User: The target is a bacterial PqqA binding protein: MDRSTPIALARGVRLQWEPAQEARVLLYPEGMVQLNESAGEILALCDGRTLADLIDELSRRFPDADVADDVVEFLVDARSQGWVQWEEQGHEH

The starting antibody Fv is: VH: QVQLVQSGAEVKKPGASVKVSCKAFGYSFTYHDMHWVRQAPGQGLEWVGWIYGKTGRTNYAQKFQGRVTMTRDTSISTAYMELSRLRSDDTAVYYCARERLFSGNFGLLDYWGQGTMVTVSS VL: DIQMTQSPSSVSASVGDRVTIACRASQSIRNHLNWYQQRPGKAPQLLIYAASKLESGVPSRFSGSGSGTDFTLTINSLQPEDFATYYCQQGRRTPVTFGGGTKLEIK

Backbone model:
Amino acid sequence: MDRSTPIALARGVRLQWEPAQEARVLLYPEGMVQLNESAGEILALCDGRTLADLIDELSRRFPDADVADDVVEFLVDARSQGWVQWEEQGHEH
Amino acid sequence: QVQLVQSGAEVKKPGASVKVSCKAFGYSFTYHDMHWVRQAPGQGLEWVGWIYGKTGRTNYAQKFQGRVTMTRDTSISTAYMELSRLRSDDTAVYYCARERLFSGNFGLLDYWGQGTMVTVSS
Amino acid sequence: DIQMTQSPSSVSASVGDRVTIACRASQSIRNHLNWYQQRPGKAPQLLIYAASKLESGVPSRFSGSGSGTDFTLTINSLQPEDFATYYCQQGRRTPVTFGGGTKLEIK
Repeated sequence: MDRSTPIALARGVRLQWEPAQEARVLLYPEGMVQLNESAGEILALCDGRTLADLIDELSRRFPDADVADDVVEFLVDARSQGWVQWEEQGHEH
Repeated sequence: QVQLVQSGAEVKKPGASVKVSCKAFGYSFTYHDMHWVRQAPGQGLEWVGWIYGKTGRTNYAQKFQGRVTMTRDTSISTAYMELSRLRSDDTAVYYCARERLFSGNFGLLDYWGQGTMVTVSS
Repeated sequence: DIQMTQSPSSVSASVGDRVTIACRASQSIRNHLNWYQQRPGKAPQLLIYAASKLESGVPSRFSGSGSGTDFTLTINSLQPEDFATYYCQQGRRTPVTFGGGTKLEIK
């Protein structure tokens, strides 16, 4: 996964504060998924910014932690769940 | 090495309150949600609620709403659960459990304290 | 609330056996299902997360499968240390809910 890769929420997926759950949730066509606080912070930054910019921002919010590998692991899992999307690097046009 | 160390066993009368502590070692306490889960003797696991270390935001199971208060002291990496108006059916082992950082699977409890037995008897 | 139903409530088996434990959610939780092992007198320990992912340090004889509402924990070649109670737990919504547990007894 290249640090220059833009990361965004998948089409039809919304991040929203849910008062009944008192937490951030993901909304998608089939339902709702509750997030823990740190997962919500990552997904709120998936607005088309690059992986590098996302890691930089999270490093500011979580000083004393080496977040880069954990963030990449989270994003790979989130993509497999259909929450986020990005273009594969190394494709030629 | 991640470790959660809880306060010792408590014996209480009905109507009293109990406050259980959970001290965290080996990780950045403020980054994680901390859950509380109880287990009555010979019974299954029952979720009580969670607290976010950074903000102190809480979420409680409705069964405990109005009787439970979760707090934390970030300067000593310690979470607390206080349960008031105790009854005999509050007799249980109370566990703190850390939620994994950056998990898409909510309530993923990767490290648990040793448990605190709370006995409520007359 | 999402109800989690485990079966069986207890099972007796011999060392070397294959044991299967079922967990059903009252509504779809996709793969947001965790399994915990609790040995007698000990705290629960995370075994499997996201339905099928093995926690670090957990022996490969443990496996999880399923999605949606129906999930299975399988122990291949049961060992004496696997005598414990097993709980499933949904990670989709609050309140967090656990299955009722399955007590595994060694014959």

Every structure and binding outcome here comes from computation, not experiment.

Numbering each chain sequentially, what is the predicted outcome of heavy-chain E99Q?

Advisor: No meaningful shift. In CDR-H3, E99 hydrogen-bonds to target N36. Glutamine still rests against N36 but loses the bond, which suggests that neither the bond nor the charge is essential.

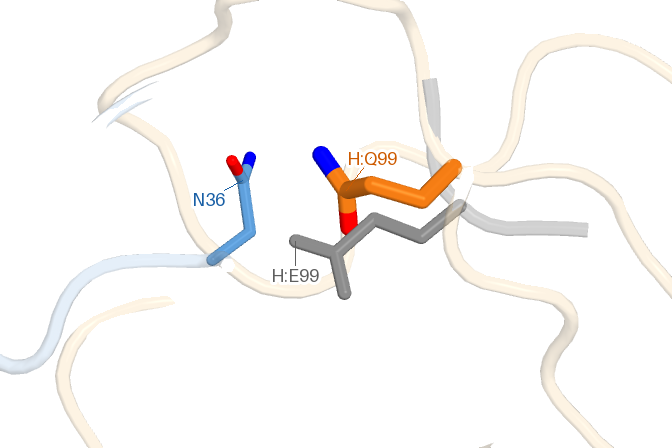
Heavy-chain E99Q beside target N36, with the old side chain gray, the new one orange and target residues blue. Here and below, any dashes link polar atoms that lie close in one sampled model; the description keeps to bonds found in a majority of the models.

User: Is heavy-chain R57L predicted to improve on the working design?

Advisor: No, they are roughly equal. R57, in CDR-H2, lies against target W17 and forms a salt bridge with target E37. Leucine keeps only the W17 contact, so the salt bridge appears dispensable.

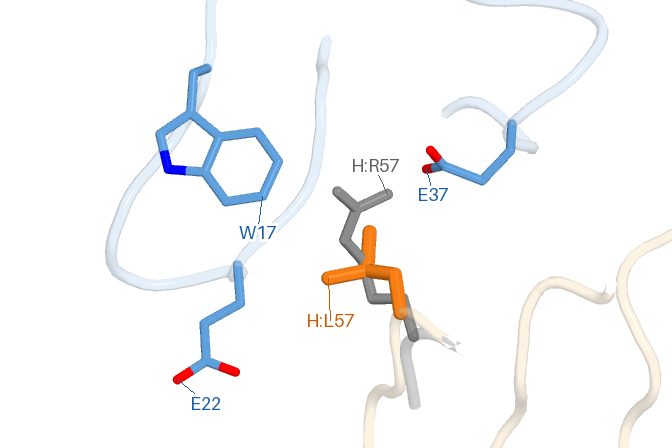
Heavy-chain R57L with target W17, E22 and E37.

User: Would dropping heavy-chain F102L mean missing a better binder?

Advisor: No, predicted binding declines. F102, in CDR-H3, nestles among target S38, I42, F62, V67, D70 and F74. Leucine gains target V71 but loses F62, V67 and F74, while heavy-chain F106 loses target Q34 and L35. This largely hydrophobic pocket probably needs the larger aromatic ring.

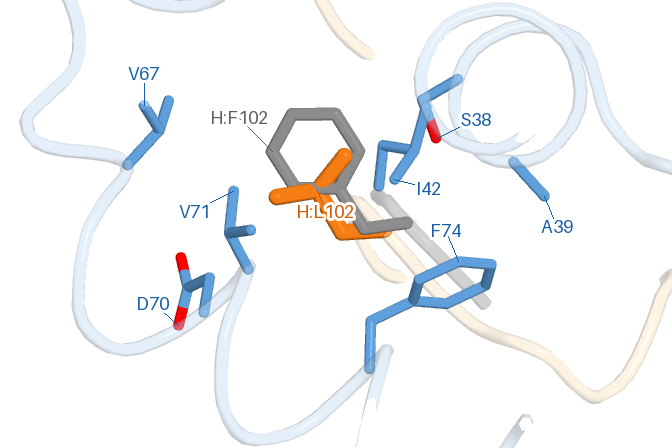
Heavy-chain F102L with target S38, I42, V67, V71 and F74.

User: Tag the prediction for heavy-chain G104Y: better, worse or tie.

Advisor: Tie. G104, in CDR-H3, only grazes target F74 and W83. Tyrosine packs against both and reaches target D77 and Q81, so extra contact alone is apparently not enough here.

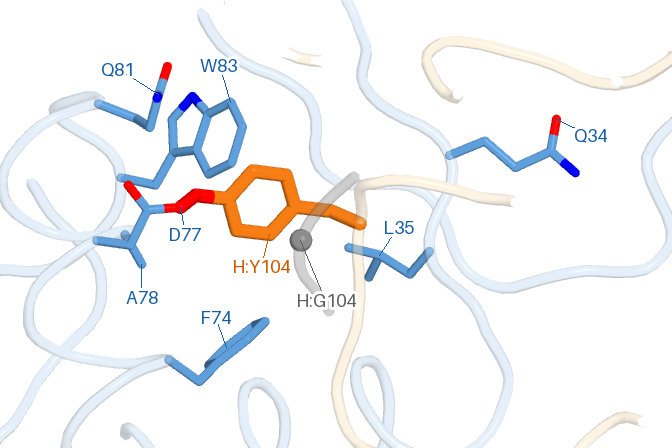
Heavy-chain G104Y with target F74, D77, Q81 and W83.

User: What does heavy-chain S103D do to predicted binding?

Advisor: Very little. This CDR-H3 residue hydrogen-bonds to target N36 through its backbone. Aspartate keeps that bond, which may explain the tolerance.

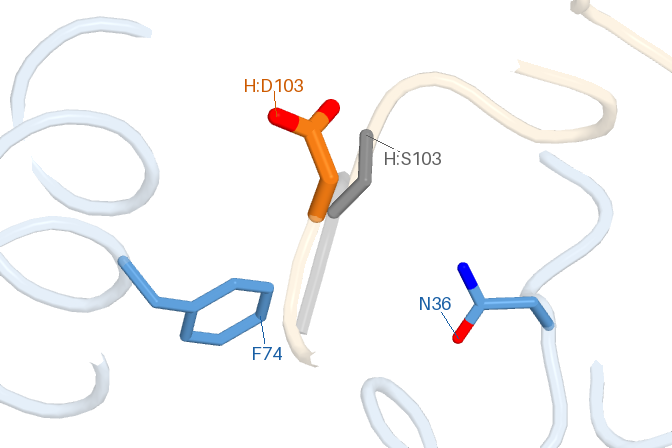
Heavy-chain S103D with target N36 and F74.

User: Is heavy-chain G104T expected to beat the working design?

Advisor: Yes, it is an improvement and joins the working design. Where glycine hardly reaches the target, threonine fits against its F74, D77, A78 and W83 and hydrogen-bonds to D77 and Q81. A methyl and a hydroxyl on one short side chain seem to suit this partly hydrophobic, partly polar patch. Tyrosine offers packing without those bonds.

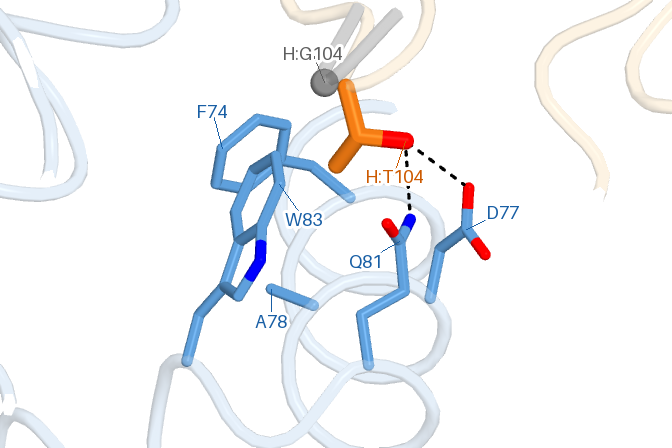
Heavy-chain G104T with target F74, D77, A78, Q81 and W83.

User: If I skip light-chain Y49S, do I miss a better binder?

Advisor: No, it is predicted to bind about the same. Neither tyrosine nor serine makes a consistent target contact from this framework position.

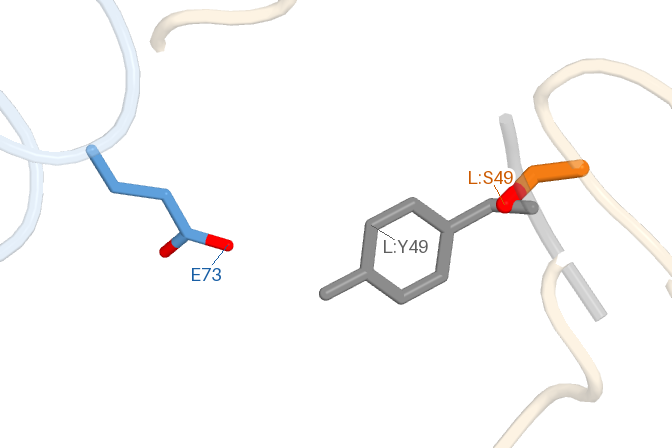
Light-chain Y49S with target E73.

User: Is the prediction for light-chain T94S better, worse or a tie?

Advisor: A tie. T94, in CDR-L3, touches target Q34 and hydrogen-bonds to it. Serine keeps the contact without the bond, which therefore seems to contribute little.

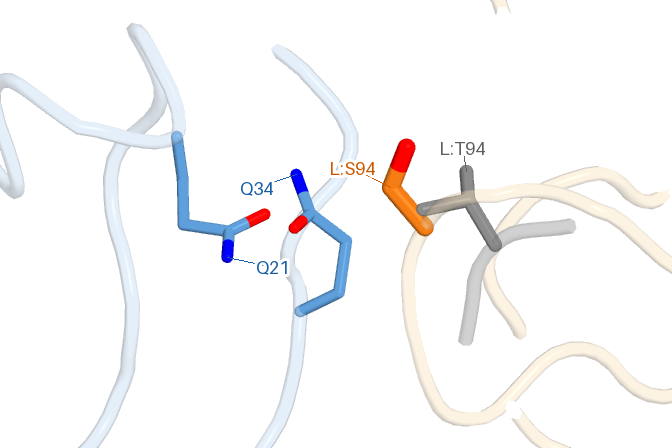
Light-chain T94S with target Q21 and Q34.

User: What is the computed outcome of heavy-chain R57K?

Advisor: No real change. Lysine preserves the salt bridge to target E37 and trades target W17 for contact with target E22, including a hydrogen bond to its backbone. The working design keeps arginine.

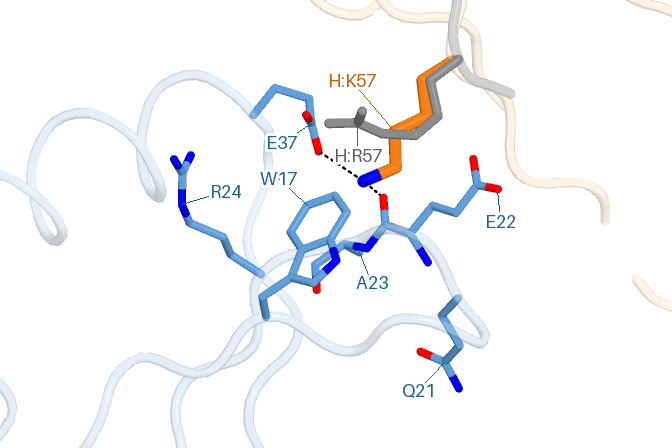
Heavy-chain R57K with target W17, E22 and E37.

User: Does the heavy-chain Y31G variant improve predicted binding?

Advisor: No, it is about level. Y31, in CDR-H1, lies against target F62, D64 and A65 and hydrogen-bonds to the D64 backbone. Glycine gives up nearly all of this, while heavy-chain S28 picks up contact with D64. The tyrosine may be worth less than its contacts suggest.

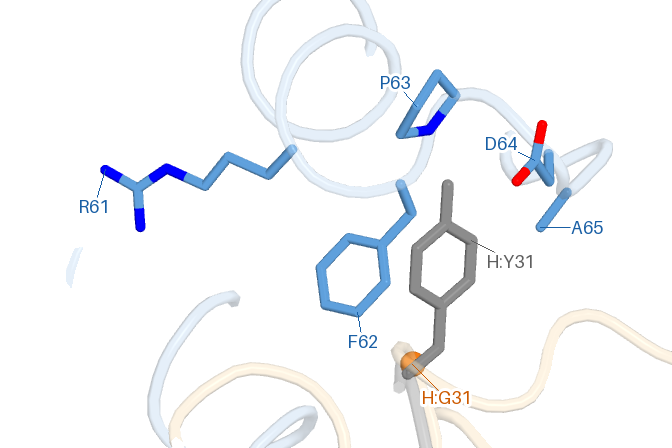
Heavy-chain Y31G with target F62, D64 and A65.

User: Would leaving out heavy-chain R57T cost me a better binder?

Advisor: No, modelled binding is much the same. Threonine loses both target W17 and the salt bridge to target E37, touching target E22 instead. With leucine and lysine also tolerated, this position looks permissive.

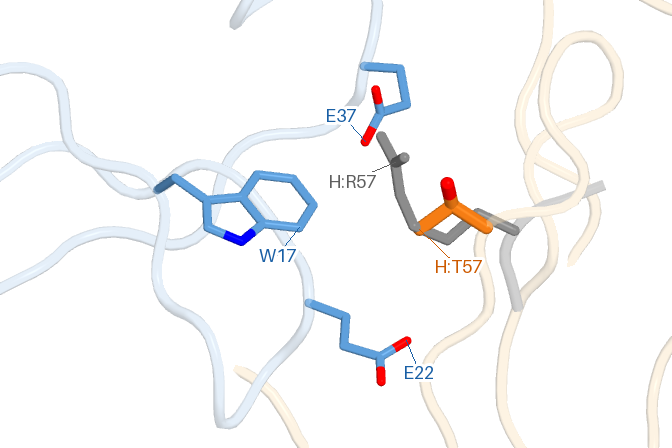
Heavy-chain R57T with target W17, E22 and E37.

User: Label the heavy-chain Y31N variant: better, worse or tie.

Advisor: Better in the prediction, so it joins G104T in the working design. Asparagine keeps the contact with target F62 but gives up target D64 and A65, including the backbone hydrogen bond. A compact polar side chain may suit this target loop better than a bulky ring or bare glycine, but the contacts do not explain the gain.

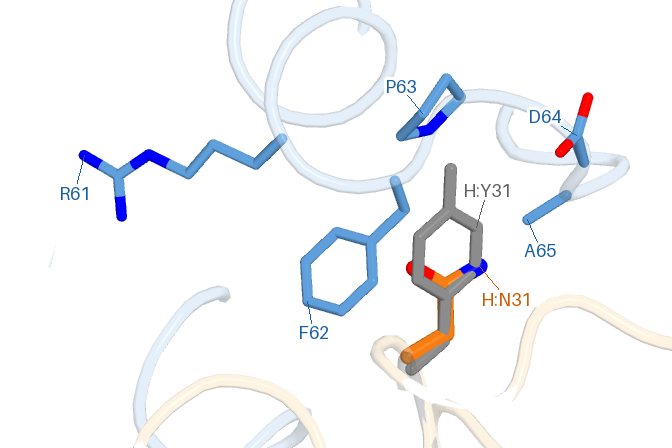
Heavy-chain Y31N with target F62, P63, D64 and A65.

User: How does predicted binding respond to light-chain R92N?

Advisor: It hardly moves. R92, in CDR-L3, hydrogen-bonds to target Y28 and pairs backbone to backbone with target Q34. Asparagine keeps only the backbone bond. Light-chain R30 takes over the Y28 bond and light-chain T94 bonds to Q34, possibly compensating.

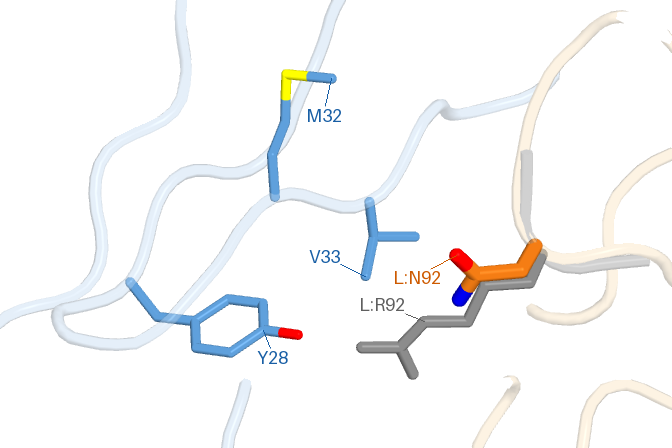
Light-chain R92N with target Y28, M32 and V33.

User: Is light-chain R92L a predicted improvement on the working design?

Advisor: No, the two are comparable. Leucine keeps the backbone bond to target Q34 and adds hydrophobic contact with target V33, while the bond to target Y28 again passes to light-chain R30. The backbone pairing may matter more than the side chain.

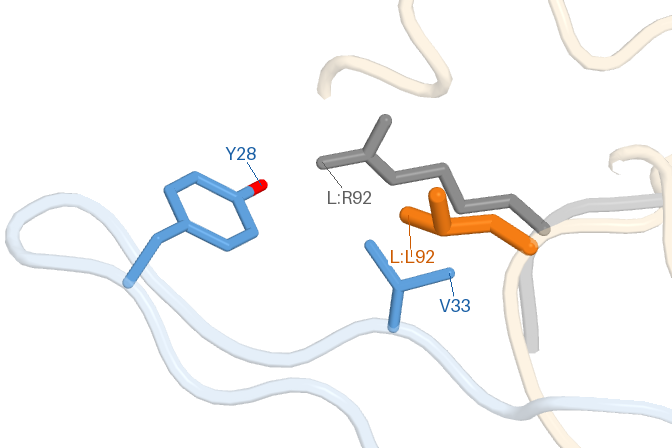
Light-chain R92L with target Y28 and V33.

User: If I set aside heavy-chain F102H, am I passing up a better binder?

Advisor: No, it is predicted to bind less well. Histidine retains target S38, I42 and F62 but loses target D70, V71 and F74, and heavy-chain L101 loses contact with S38. Its smaller, more polar ring probably fills the pocket poorly. Like leucine, it fails to reach F74.

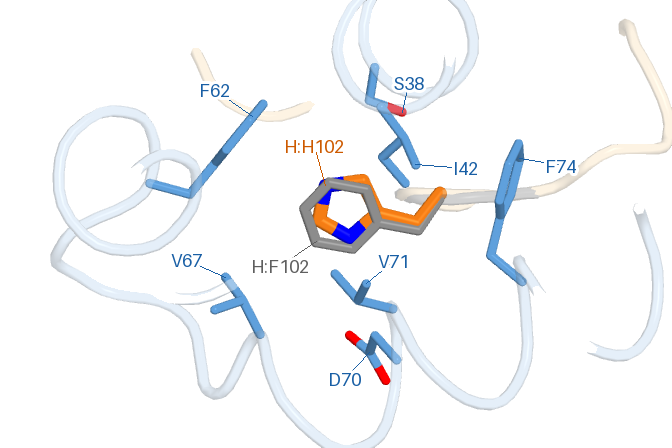
Heavy-chain F102H with target S38, I42, F62, D70, V71 and F74.

User: Better, worse or tie for heavy-chain T104H?

Advisor: Worse, by a large predicted margin. Histidine still meets target F74, D77 and W83 and bonds to D77, but loses target A78 and the hydrogen bond to target Q81. Heavy-chain D33 also loses its bond to the target E37 backbone, and heavy-chain F106 its contact with target Q34. Bulk alone is an unlikely cause, since tyrosine ties with glycine; threonine's shape and hydroxyl placement probably matter.

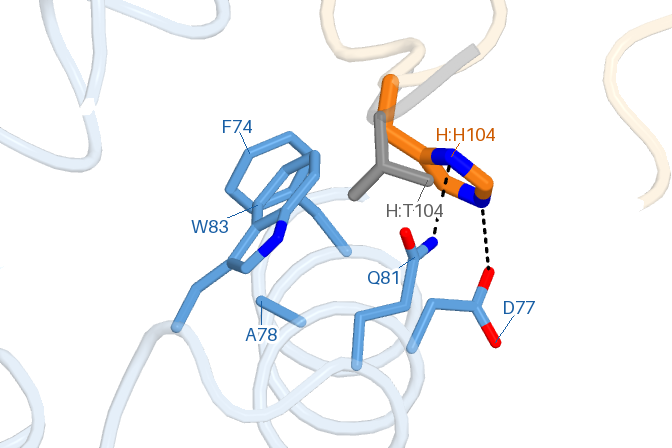
Heavy-chain T104H with target F74, D77, A78, Q81 and W83.

User: What is the predicted binding outcome of heavy-chain K54R?

Advisor: An improvement, and the working design takes it. K54, in CDR-H2, touches target F62 and hydrogen-bonds to the target R61 backbone. Arginine keeps both, packs along target E37, E41 and R61, forms a salt bridge with E41 and bonds to E37 through its own backbone. Its broad guanidinium group seems to suit this acidic patch despite the nearby positive charge of R61.

Its neighbors adjust too. Heavy-chain W50 and Y52 gain contact with target A23, Y52 trades its bond to E41 for one to the target R24 backbone, and heavy-chain R57 loses its salt bridge to E37.

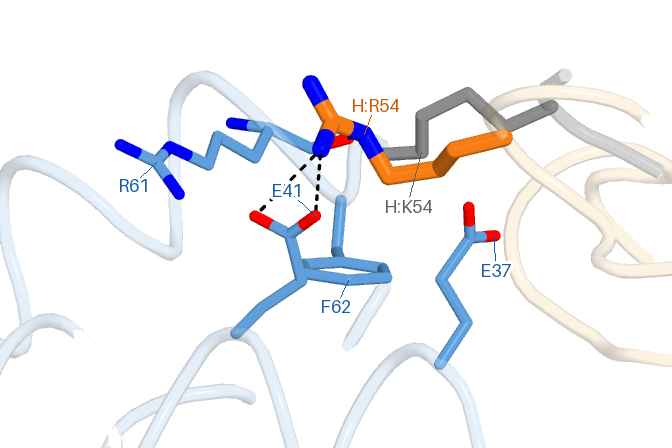
Heavy-chain K54R with target E37, E41, R61 and F62.

User: Which design is best overall?

Advisor: The one carrying the heavy-chain mutations Y31N, K54R and G104T. It is predicted to bind far better than the start, and its interface is modelled with confidence.

Its sequence is: VH: QVQLVQSGAEVKKPGASVKVSCKAFGYSFTNHDMHWVRQAPGQGLEWVGWIYGRTGRTNYAQKFQGRVTMTRDTSISTAYMELSRLRSDDTAVYYCARERLFSTNFGLLDYWGQGTMVTVSS VL: DIQMTQSPSSVSASVGDRVTIACRASQSIRNHLNWYQQRPGKAPQLLIYAASKLESGVPSRFSGSGSGTDFTLTINSLQPEDFATYYCQQGRRTPVTFGGGTKLEIK

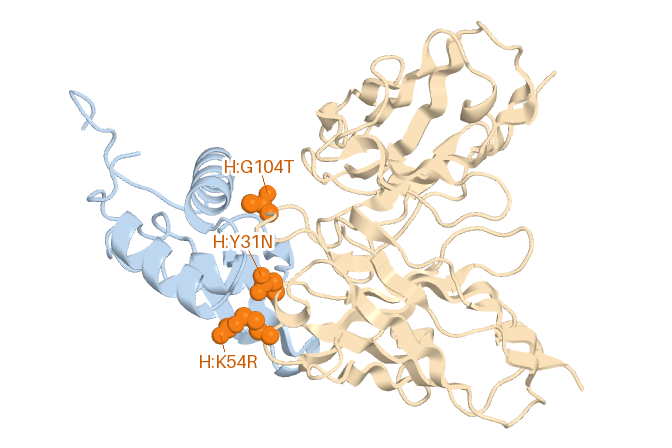
The final complex, with the target pale blue, the binder pale orange and the mutated side chains as orange spheres.

User: What does this target want from a binder?

Advisor: The predictions favor an interface led by the heavy chain. At heavy-chain 102, they favor a large hydrophobic ring, phenylalanine, in the pocket lined by target I42, F62, V67, V71 and F74. At heavy-chain 104, they favor a compact threonine that packs against target A78 and W83 while hydrogen-bonding to target D77 and Q81. Heavy-chain 54 does better with arginine reaching target E41, and heavy-chain 31 with asparagine beside target F62; in the final model it also bonds to the target P63 backbone.

Heavy-chain 57, 99 and 103 and light-chain 49, 92 and 94 tolerate the mutations tried, without gain. The predictions argue against smaller or more polar residues at heavy-chain 102, against histidine at heavy-chain 104, and against assuming that more contacts mean tighter binding.